Scientist: This site mixes exposed hydrophobic side chains with lysines, so a binder has to cover a greasy surface while accommodating positive charge. The target is a CarD-like/TRCF RNAP-interacting domain-containing protein from Bacillota.

Target sequence: MNNYFISKDNKSGEIVYLEYDKEGYKVTPKRKKEDAIEVNKIVFVSPKLTEKLIKKKIDHKLDKLLYELNLINIDDEDNDSGNSEKIRDMLKEAEKFRLSIINNYKKYLGNSYITLTLKKMQIIIDGYKAKLYAIKERENEKILISMFNQMRVEEEPEKKGKGR

Starting minibinder: DEEISEEEREERRAALEELKSQVEPLLKILEDMGGDDPDFQEVREQLKELLKMIEEMKKGFFTFEQFDQVVQQVQPFQELVALLQDL

This is the structural model for those sequences.
Amino acid sequence: MNNYFISKDNKSGEIVYLEYDKEGYKVTPKRKKEDAIEVNKIVFVSPKLTEKLIKKKIDHKLDKLLYELNLINIDDEDNDSGNSEKIRDMLKEAEKFRLSIINNYKKYLGNSYITLTLKKMQIIIDGYKAKLYAIKERENEKILISMFNQMRVEEEPEKKGKGR
Amino acid sequence: DEEISEEEREERRAALEELKSQVEPLLKILEDMGGDDPDFQEVREQLKELLKMIEEMKKGFFTFEQFDQVVQQVQPFQELVALLQDL
Repeated sequence: MNNYFISKDNKSGEIVYLEYDKEGYKVTPKRKKEDAIEVNKIVFVSPKLTEKLIKKKIDHKLDKLLYELNLINIDDEDNDSGNSEKIRDMLKEAEKFRLSIINNYKKYLGNSYITLTLKKMQIIIDGYKAKLYAIKERENEKILISMFNQMRVEEEPEKKGKGR
Repeated sequence: DEEISEEEREERRAALEELKSQVEPLLKILEDMGGDDPDFQEVREQLKELLKMIEEMKKGFFTFEQFDQVVQQVQPFQELVALLQDL
């Protein structure tokens, strides 16, 4: 079995193949490449491809966050506890993602894309916060009604039953 | 200098096997990403070509420059896969 090394001649810059066998190796200029590894087939992942892949993953994550926001139905008051928990989880995920874009990915992306993406993220985060605020306002109203009903019960001591 | 010792040949083969063990998991991760997206298909094919080159080097001969070039290509793929996994 013959061994080959690729070397560059310092004077000519010509690529020279070094053939290795039982007797050692020797210079074999202008030899057929069929027995040598083809160096020019080595592939580098390009910055342009890297940017495209990262954009697609970011865009997909944005779409998912928006989709989940739109699925939350806060008009269903019986699910306020479940919705509130989901919103808090999604806000935590969204804030981590926003920081990740700023800290880890902006160097791979153009400034206009980053600016637009961060604006989209803020709109989505504000949407989650708005739904959470509506649930919190409903909870506060229930607390105030309960306090009012307790005051009525103390003024009307014979009132019994399933009060608030 | 003149001949590559049996120990040096085995060291070179072991280094290529280690390099393969670093690359194969990356392809497996990428195969689970992106579905039929052409850009994800392109990077998976690039990584398959890298693995093919490593296997050809194990069967034949290579220079230190060729080995260094292959090693230099693994790191960008490792970084890319890590970036994509965090998304």

How do they meet?

Colleague: All structures here are computer models, and effects on binding are predictions from evaluating their interfaces, not measurements. Binder helices 2 and 3 cover target I42 to V45 and the helix bearing L49, L53 and I54. Binder D37 and D39 form salt bridges with target K56, while the binder's C-terminal end reaches target Y105.

Scientist: Call the best design so far the reference, beginning with this one. What does Q46M/K52E/Q72A/Q73A do?

Colleague: It is predicted to improve binding and becomes the reference. In helix 2, Q46 touches only target V43, whereas methionine also reaches F44 and V45, plausibly a better match for that nonpolar stretch. A73 keeps target F44 but gives up I42 and V43, including a backbone hydrogen bond. A72 grazes target F44, and position 52 stays out of contact. The pose shifts, and no edit can take sole credit.

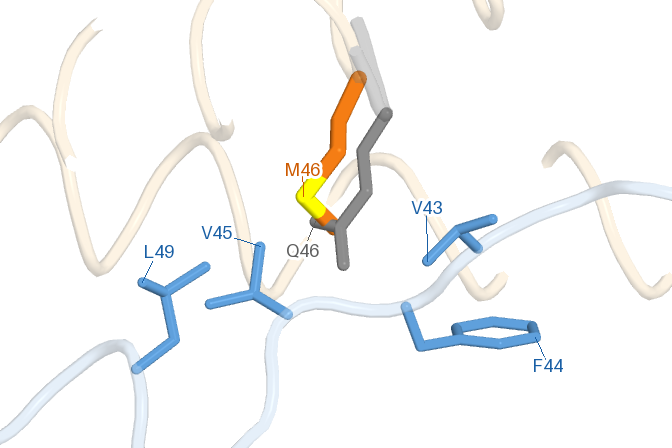
Q46M beside target V43, F44, V45 and L49, with the old side chain gray, the new one orange and target residues blue. Here and below, any dashes link polar atoms that lie close in one sampled model; the description keeps to bonds found in a majority of the models.

Scientist: What about Q66N/Q69P/L80F, in helix 3?

Colleague: The modelled interface deteriorates. The shorter N66 loses glutamine's hydrogen bond to the backbone of target I37. P69 rests against target V39, but proline may strain the helix. F80 reaches the same residues as leucine did. The reference stays.

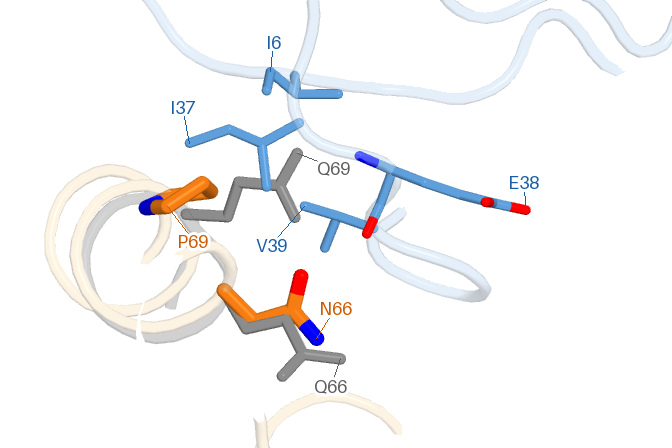
Q66N and Q69P near target I37, E38 and V39, with the old binder overlaid on the new pose.

Scientist: And M46Q/Q66Y/L80F/L87H?

Colleague: That is predicted to be very harmful. The variant has no reliable placement, so its contacts are unknown. In the reference, L87 nestles among target I54, K57, I58, F97 and Y105. More polar side chains there and at binder position 46 may sacrifice hydrophobic packing.

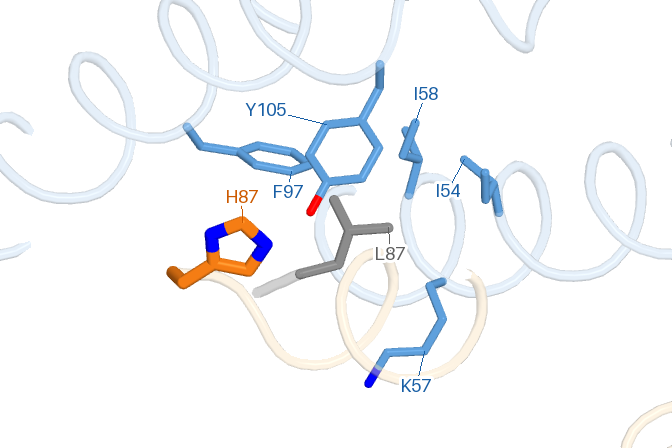
L87H among target I54, K57, I58, F97 and Y105, with the variant overlaid on the earlier pose.

Scientist: How does F64E/Q69K/P76Q fare?

Colleague: The modelled interface improves, and these helix 3 edits carry forward. Where P76 only brushed target V45, glutamine lies against F44 and V45 and hydrogen-bonds to the V45 backbone. Removing proline may also steady the helix. K69 settles against target I42, which Q69 hardly reached, while position 64 stays off the interface. Their contributions cannot be separated.

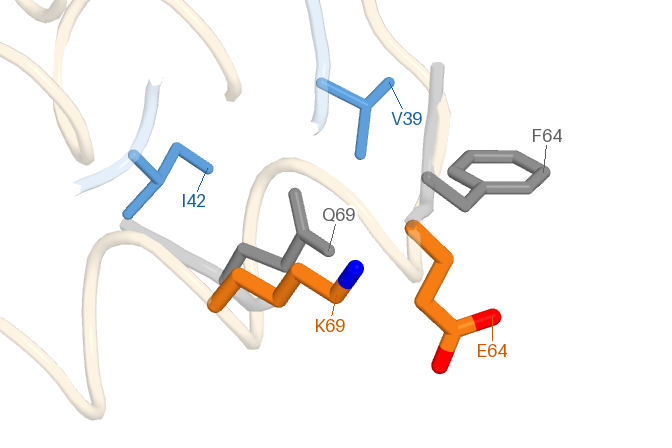
F64E and Q69K with target V39 and I42, the old binder superimposed on the new pose.

Scientist: What happens with R9Q/F40H/F61H?

Colleague: It is predicted to impair binding severely, and no dependable pose emerges. In the reference, F40 in helix 2 covers target L53, K56 and K57, loop residue F61 meets target Y4, and R9 has no steady partner. Histidine may be too polar to replace phenylalanine against leucine and the lysines' carbon chains.

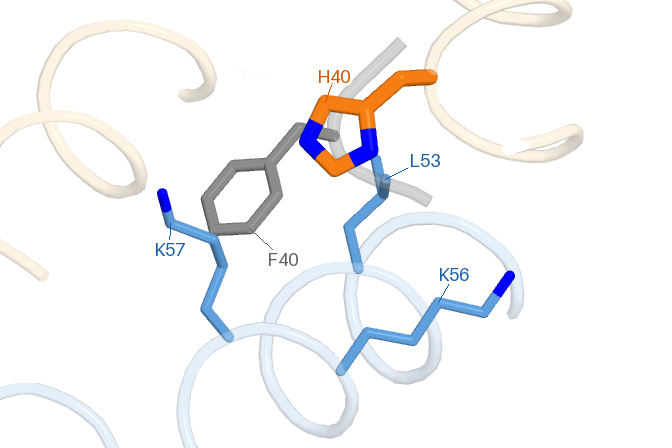
F40H beside target L53, K56 and K57.

Scientist: And K59S/F61I/L83Y?

Colleague: This variant is predicted to be harmful. I61 only skims target Y4 and F5, so lost aromatic packing may matter. Y83 keeps leucine's contacts with target Y105 and Y108, and position 59 remains unengaged. New polar contacts, including a salt bridge from binder E79 to target K107, apparently do not compensate.

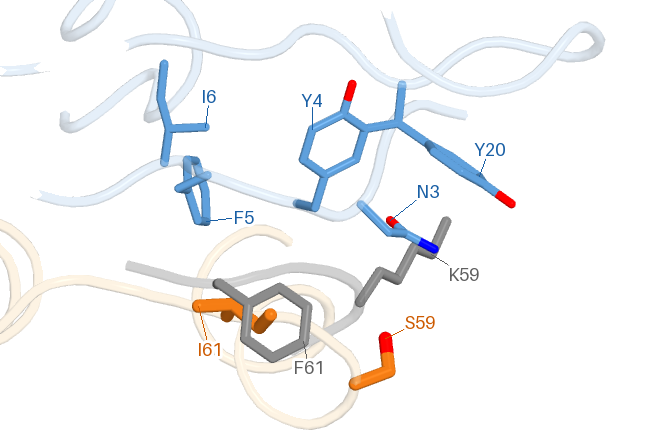
F61I and K59S, shown with target Y4, F5 and I6.

Scientist: What does R9W/M46Y/A73Y do?

Colleague: It is predicted to impair binding. Y46 retains target F44 but loses methionine's reach to V43 and V45. Y73 also meets target F44, and W9 has no steady contact. The rings may crowd this stretch, since the pose shifts and binder M53 and K69 both leave target I42.

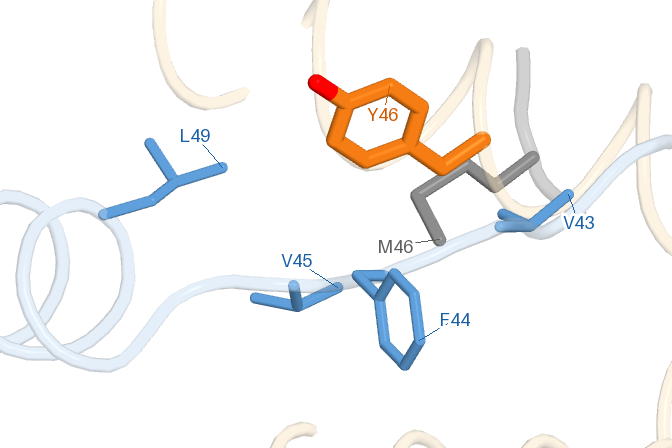
M46Y beside target V43, F44, V45 and L49.

Scientist: How about M53Q/F61Y/L87I?

Colleague: It is predicted to be harmless but no advance, so the reference stays. I87 adds target F97 to the reference leucine's contacts, Q53 keeps target I42 but loses K41, and Y61 trades target Y4 for R31. Binder L83 also loses its backbone hydrogen bond to target Y105. Gains and losses may cancel.

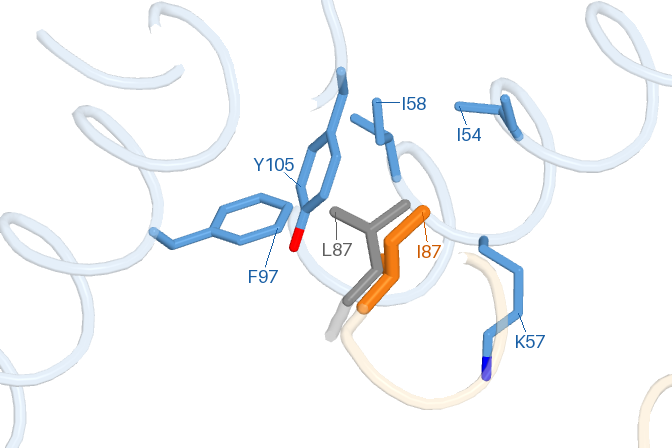
L87I among target I54, K57, I58, F97 and Y105.

Scientist: And D39Y/M53Y/L80N/L84S?

Colleague: The set is predicted to be strongly harmful, with no trustworthy pose. It removes the charge with which D39 pairs with target K56, enlarges the residue facing target K41 and I42, and replaces leucines covering target V45, L53 and I54 with polar residues. Any of these could contribute.

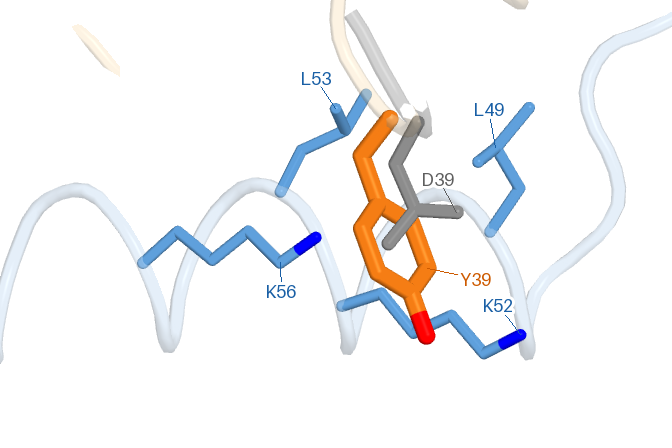
D39Y near target L49, K52, L53 and K56, with the variant placed on the earlier pose.

Scientist: What about F61Y/D86G/L87I?

Colleague: This combination is predicted to be helpful and becomes the reference. Y61 stays on target Y4, I87 again adds target F97, and G86, like the aspartate before it, only grazes target Y105. F61Y/L87I brought no gain alongside M53Q, so keeping M53, introducing G86, or both may make the difference.

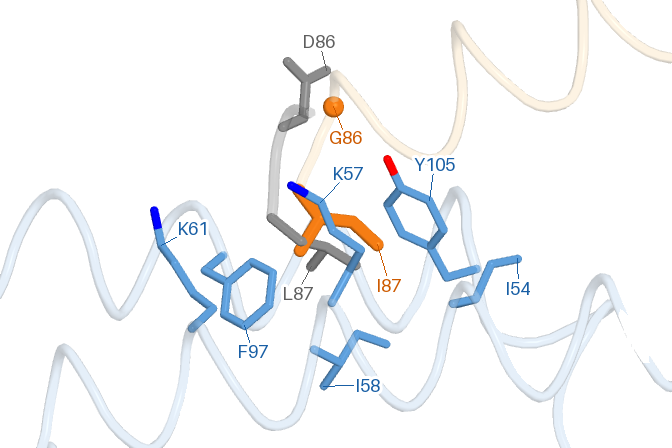
L87I and D86G near target I54, I58, F97 and Y105.

Scientist: How does D39Y/L83I/L84Q compare?

Colleague: It is predicted to impair binding greatly, and cannot be placed with confidence. The salt bridge from D39 to target K56 is again impossible, and L84, which lay against target L53, I54 and K57, again turns polar. Both are suspects, but neither is isolated, and I83 might fit differently against target Y105 and Y108.

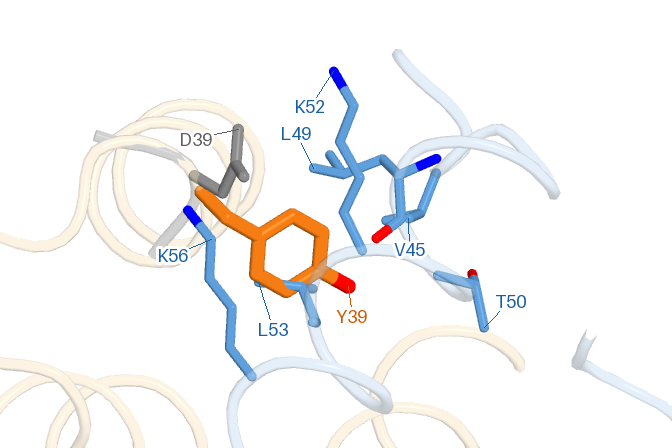
D39Y with target L49, K52, L53 and K56, the variant superimposed on the earlier pose.

Scientist: And R9K/K59N/A72V/Q76W?

Colleague: Here the modelled interface deteriorates. W76 meets target F5, abandoning glutamine's packing on F44 and V45 and its backbone hydrogen bond. V72 also leaves target F44 and only brushes Y4. Binder positions 9 and 59 remain out of contact, so the larger side chains in helix 3 seem the likelier cause.

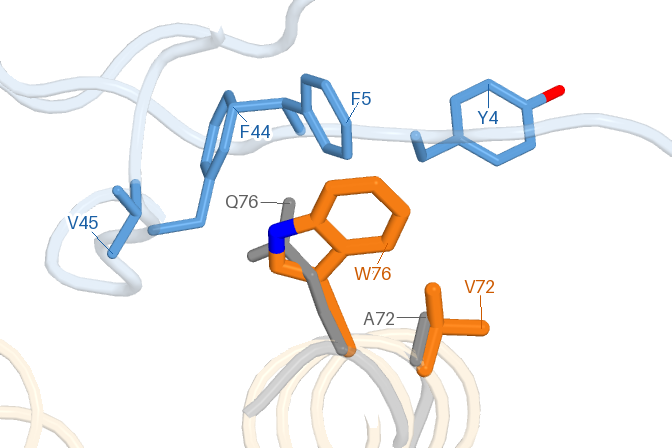
Q76W and A72V near target Y4, F5, F44 and V45, with the old binder placed on the new pose.

Scientist: What follows from F62W/T63P/F77P?

Colleague: The modelled interface deteriorates sharply. F77's contact with target V45 disappears, and neither edited loop residue holds the target. Proline may distort helix 3 as well as removing the ring. In the shifted pose, binder V43 leaves target L53 and binder M46 leaves target V45.

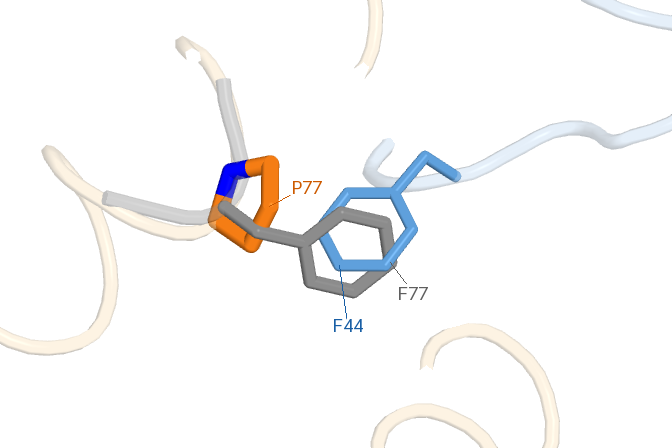
F77P near target F44, with the old binder overlaid on the new pose.

Scientist: What about E2D/R12H/F62V?

Colleague: The modelled interface is about as good as before, and the reference is kept. D2 picks up target K32, V62 loses phenylalanine's faint contact with target Y4 and I6, and position 12 in helix 1 stays unengaged. These positions appear peripheral.

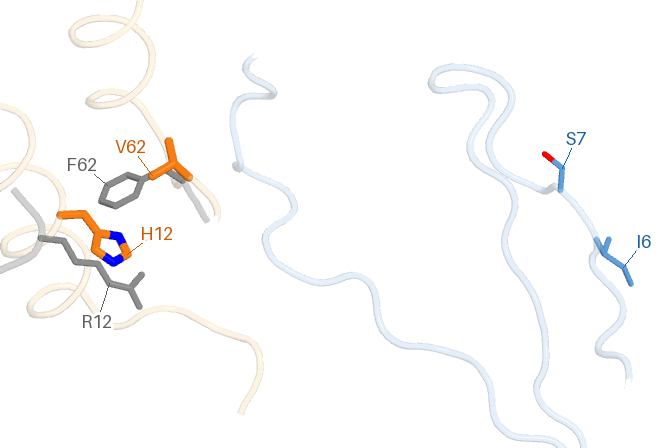
F62V and R12H, shown with target I6 and S7.

Scientist: And E3Y/L84F/G86I?

Colleague: It is predicted to be very harmful. F84 keeps leucine's neighbours, I86 now presses on target N104 and Y105, and Y3 has no steady partner. But despite new contacts elsewhere, binder L80 loses target L53, and binder I87 loses target I54 and I58. Extra bulk may lever the end of helix 3 out of position.

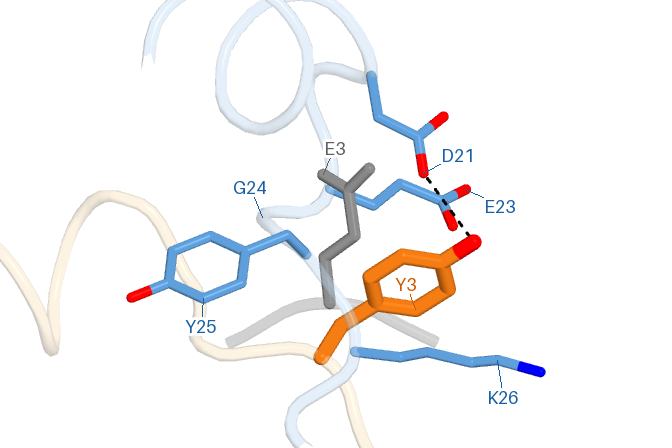
E3Y with target D21, E23, Y25 and K26, the old binder superimposed on the new pose.

Scientist: What does M53K/M57L/Q66F do?

Colleague: It is predicted to impair binding severely, so the reference stays. The variant finds no reliable pose, leaving its contacts unknown. In the reference, M53 in helix 2 lies against target K41 and I42, while binder M57 and Q66 both meet target V39. Lysine at position 53 may be repelled by target K41, and the branched leucine or bulky phenylalanine may fit poorly around V39, but no edit can be singled out.

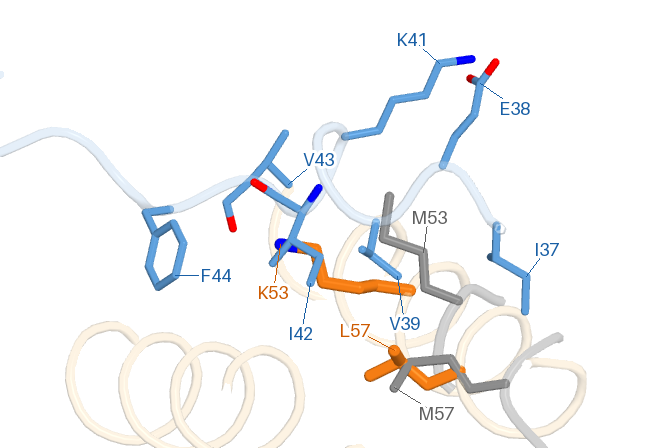
M53K and M57L near target V39, K41 and I42, with the variant overlaid on the earlier pose.

Scientist: Which design comes out best overall?

Colleague: The one combining Q46M/K52E/Q72A/Q73A, F64E/Q69K/P76Q and F61Y/D86G/L87I. It is predicted to bind far better than the start, with a confidently modelled interface.

Its sequence: DEEISEEEREERRAALEELKSQVEPLLKILEDMGGDDPDFQEVREMLKELLEMIEEMKKGYFTEEQFDKVVAAVQQFQELVALLQGI

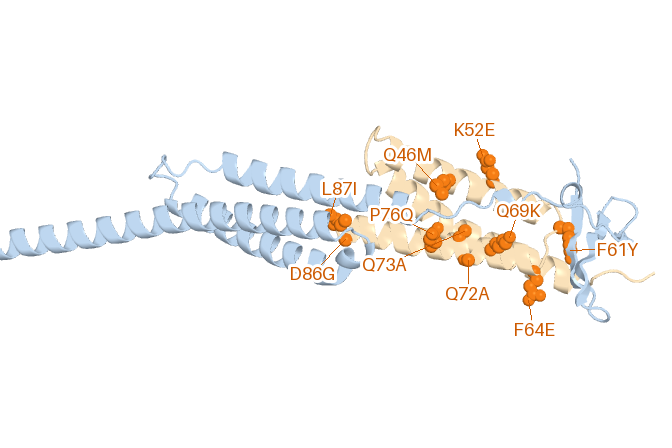
The whole final complex, with the target pale blue, the binder pale orange and side chains that differ from the start as orange spheres.

Scientist: What does this target want from a binder?

Colleague: The edits come in groups, so preferences at single positions are inferences. Along target K41 to V45, the predictions favor flexible, nonpolar methionines at binder positions 46 and 53, small residues at 72 and 73, packing from K69 and F77, and a glutamine at 76 that can hydrogen-bond to the backbone.

Against the target helix carrying L53, I54 and I58, they favor binder F40 and aliphatic side chains at 80, 84 and 87. Around that core, they favor acidic binder residues at 37 and 39 for target K56, binder L83 against target Y105 and Y108, and phenylalanine or tyrosine at binder position 61 near target Y4.

They disfavor polar replacements in the hydrophobic core, large rings at binder positions 46, 73, 76 and 84, and new prolines within helix 3.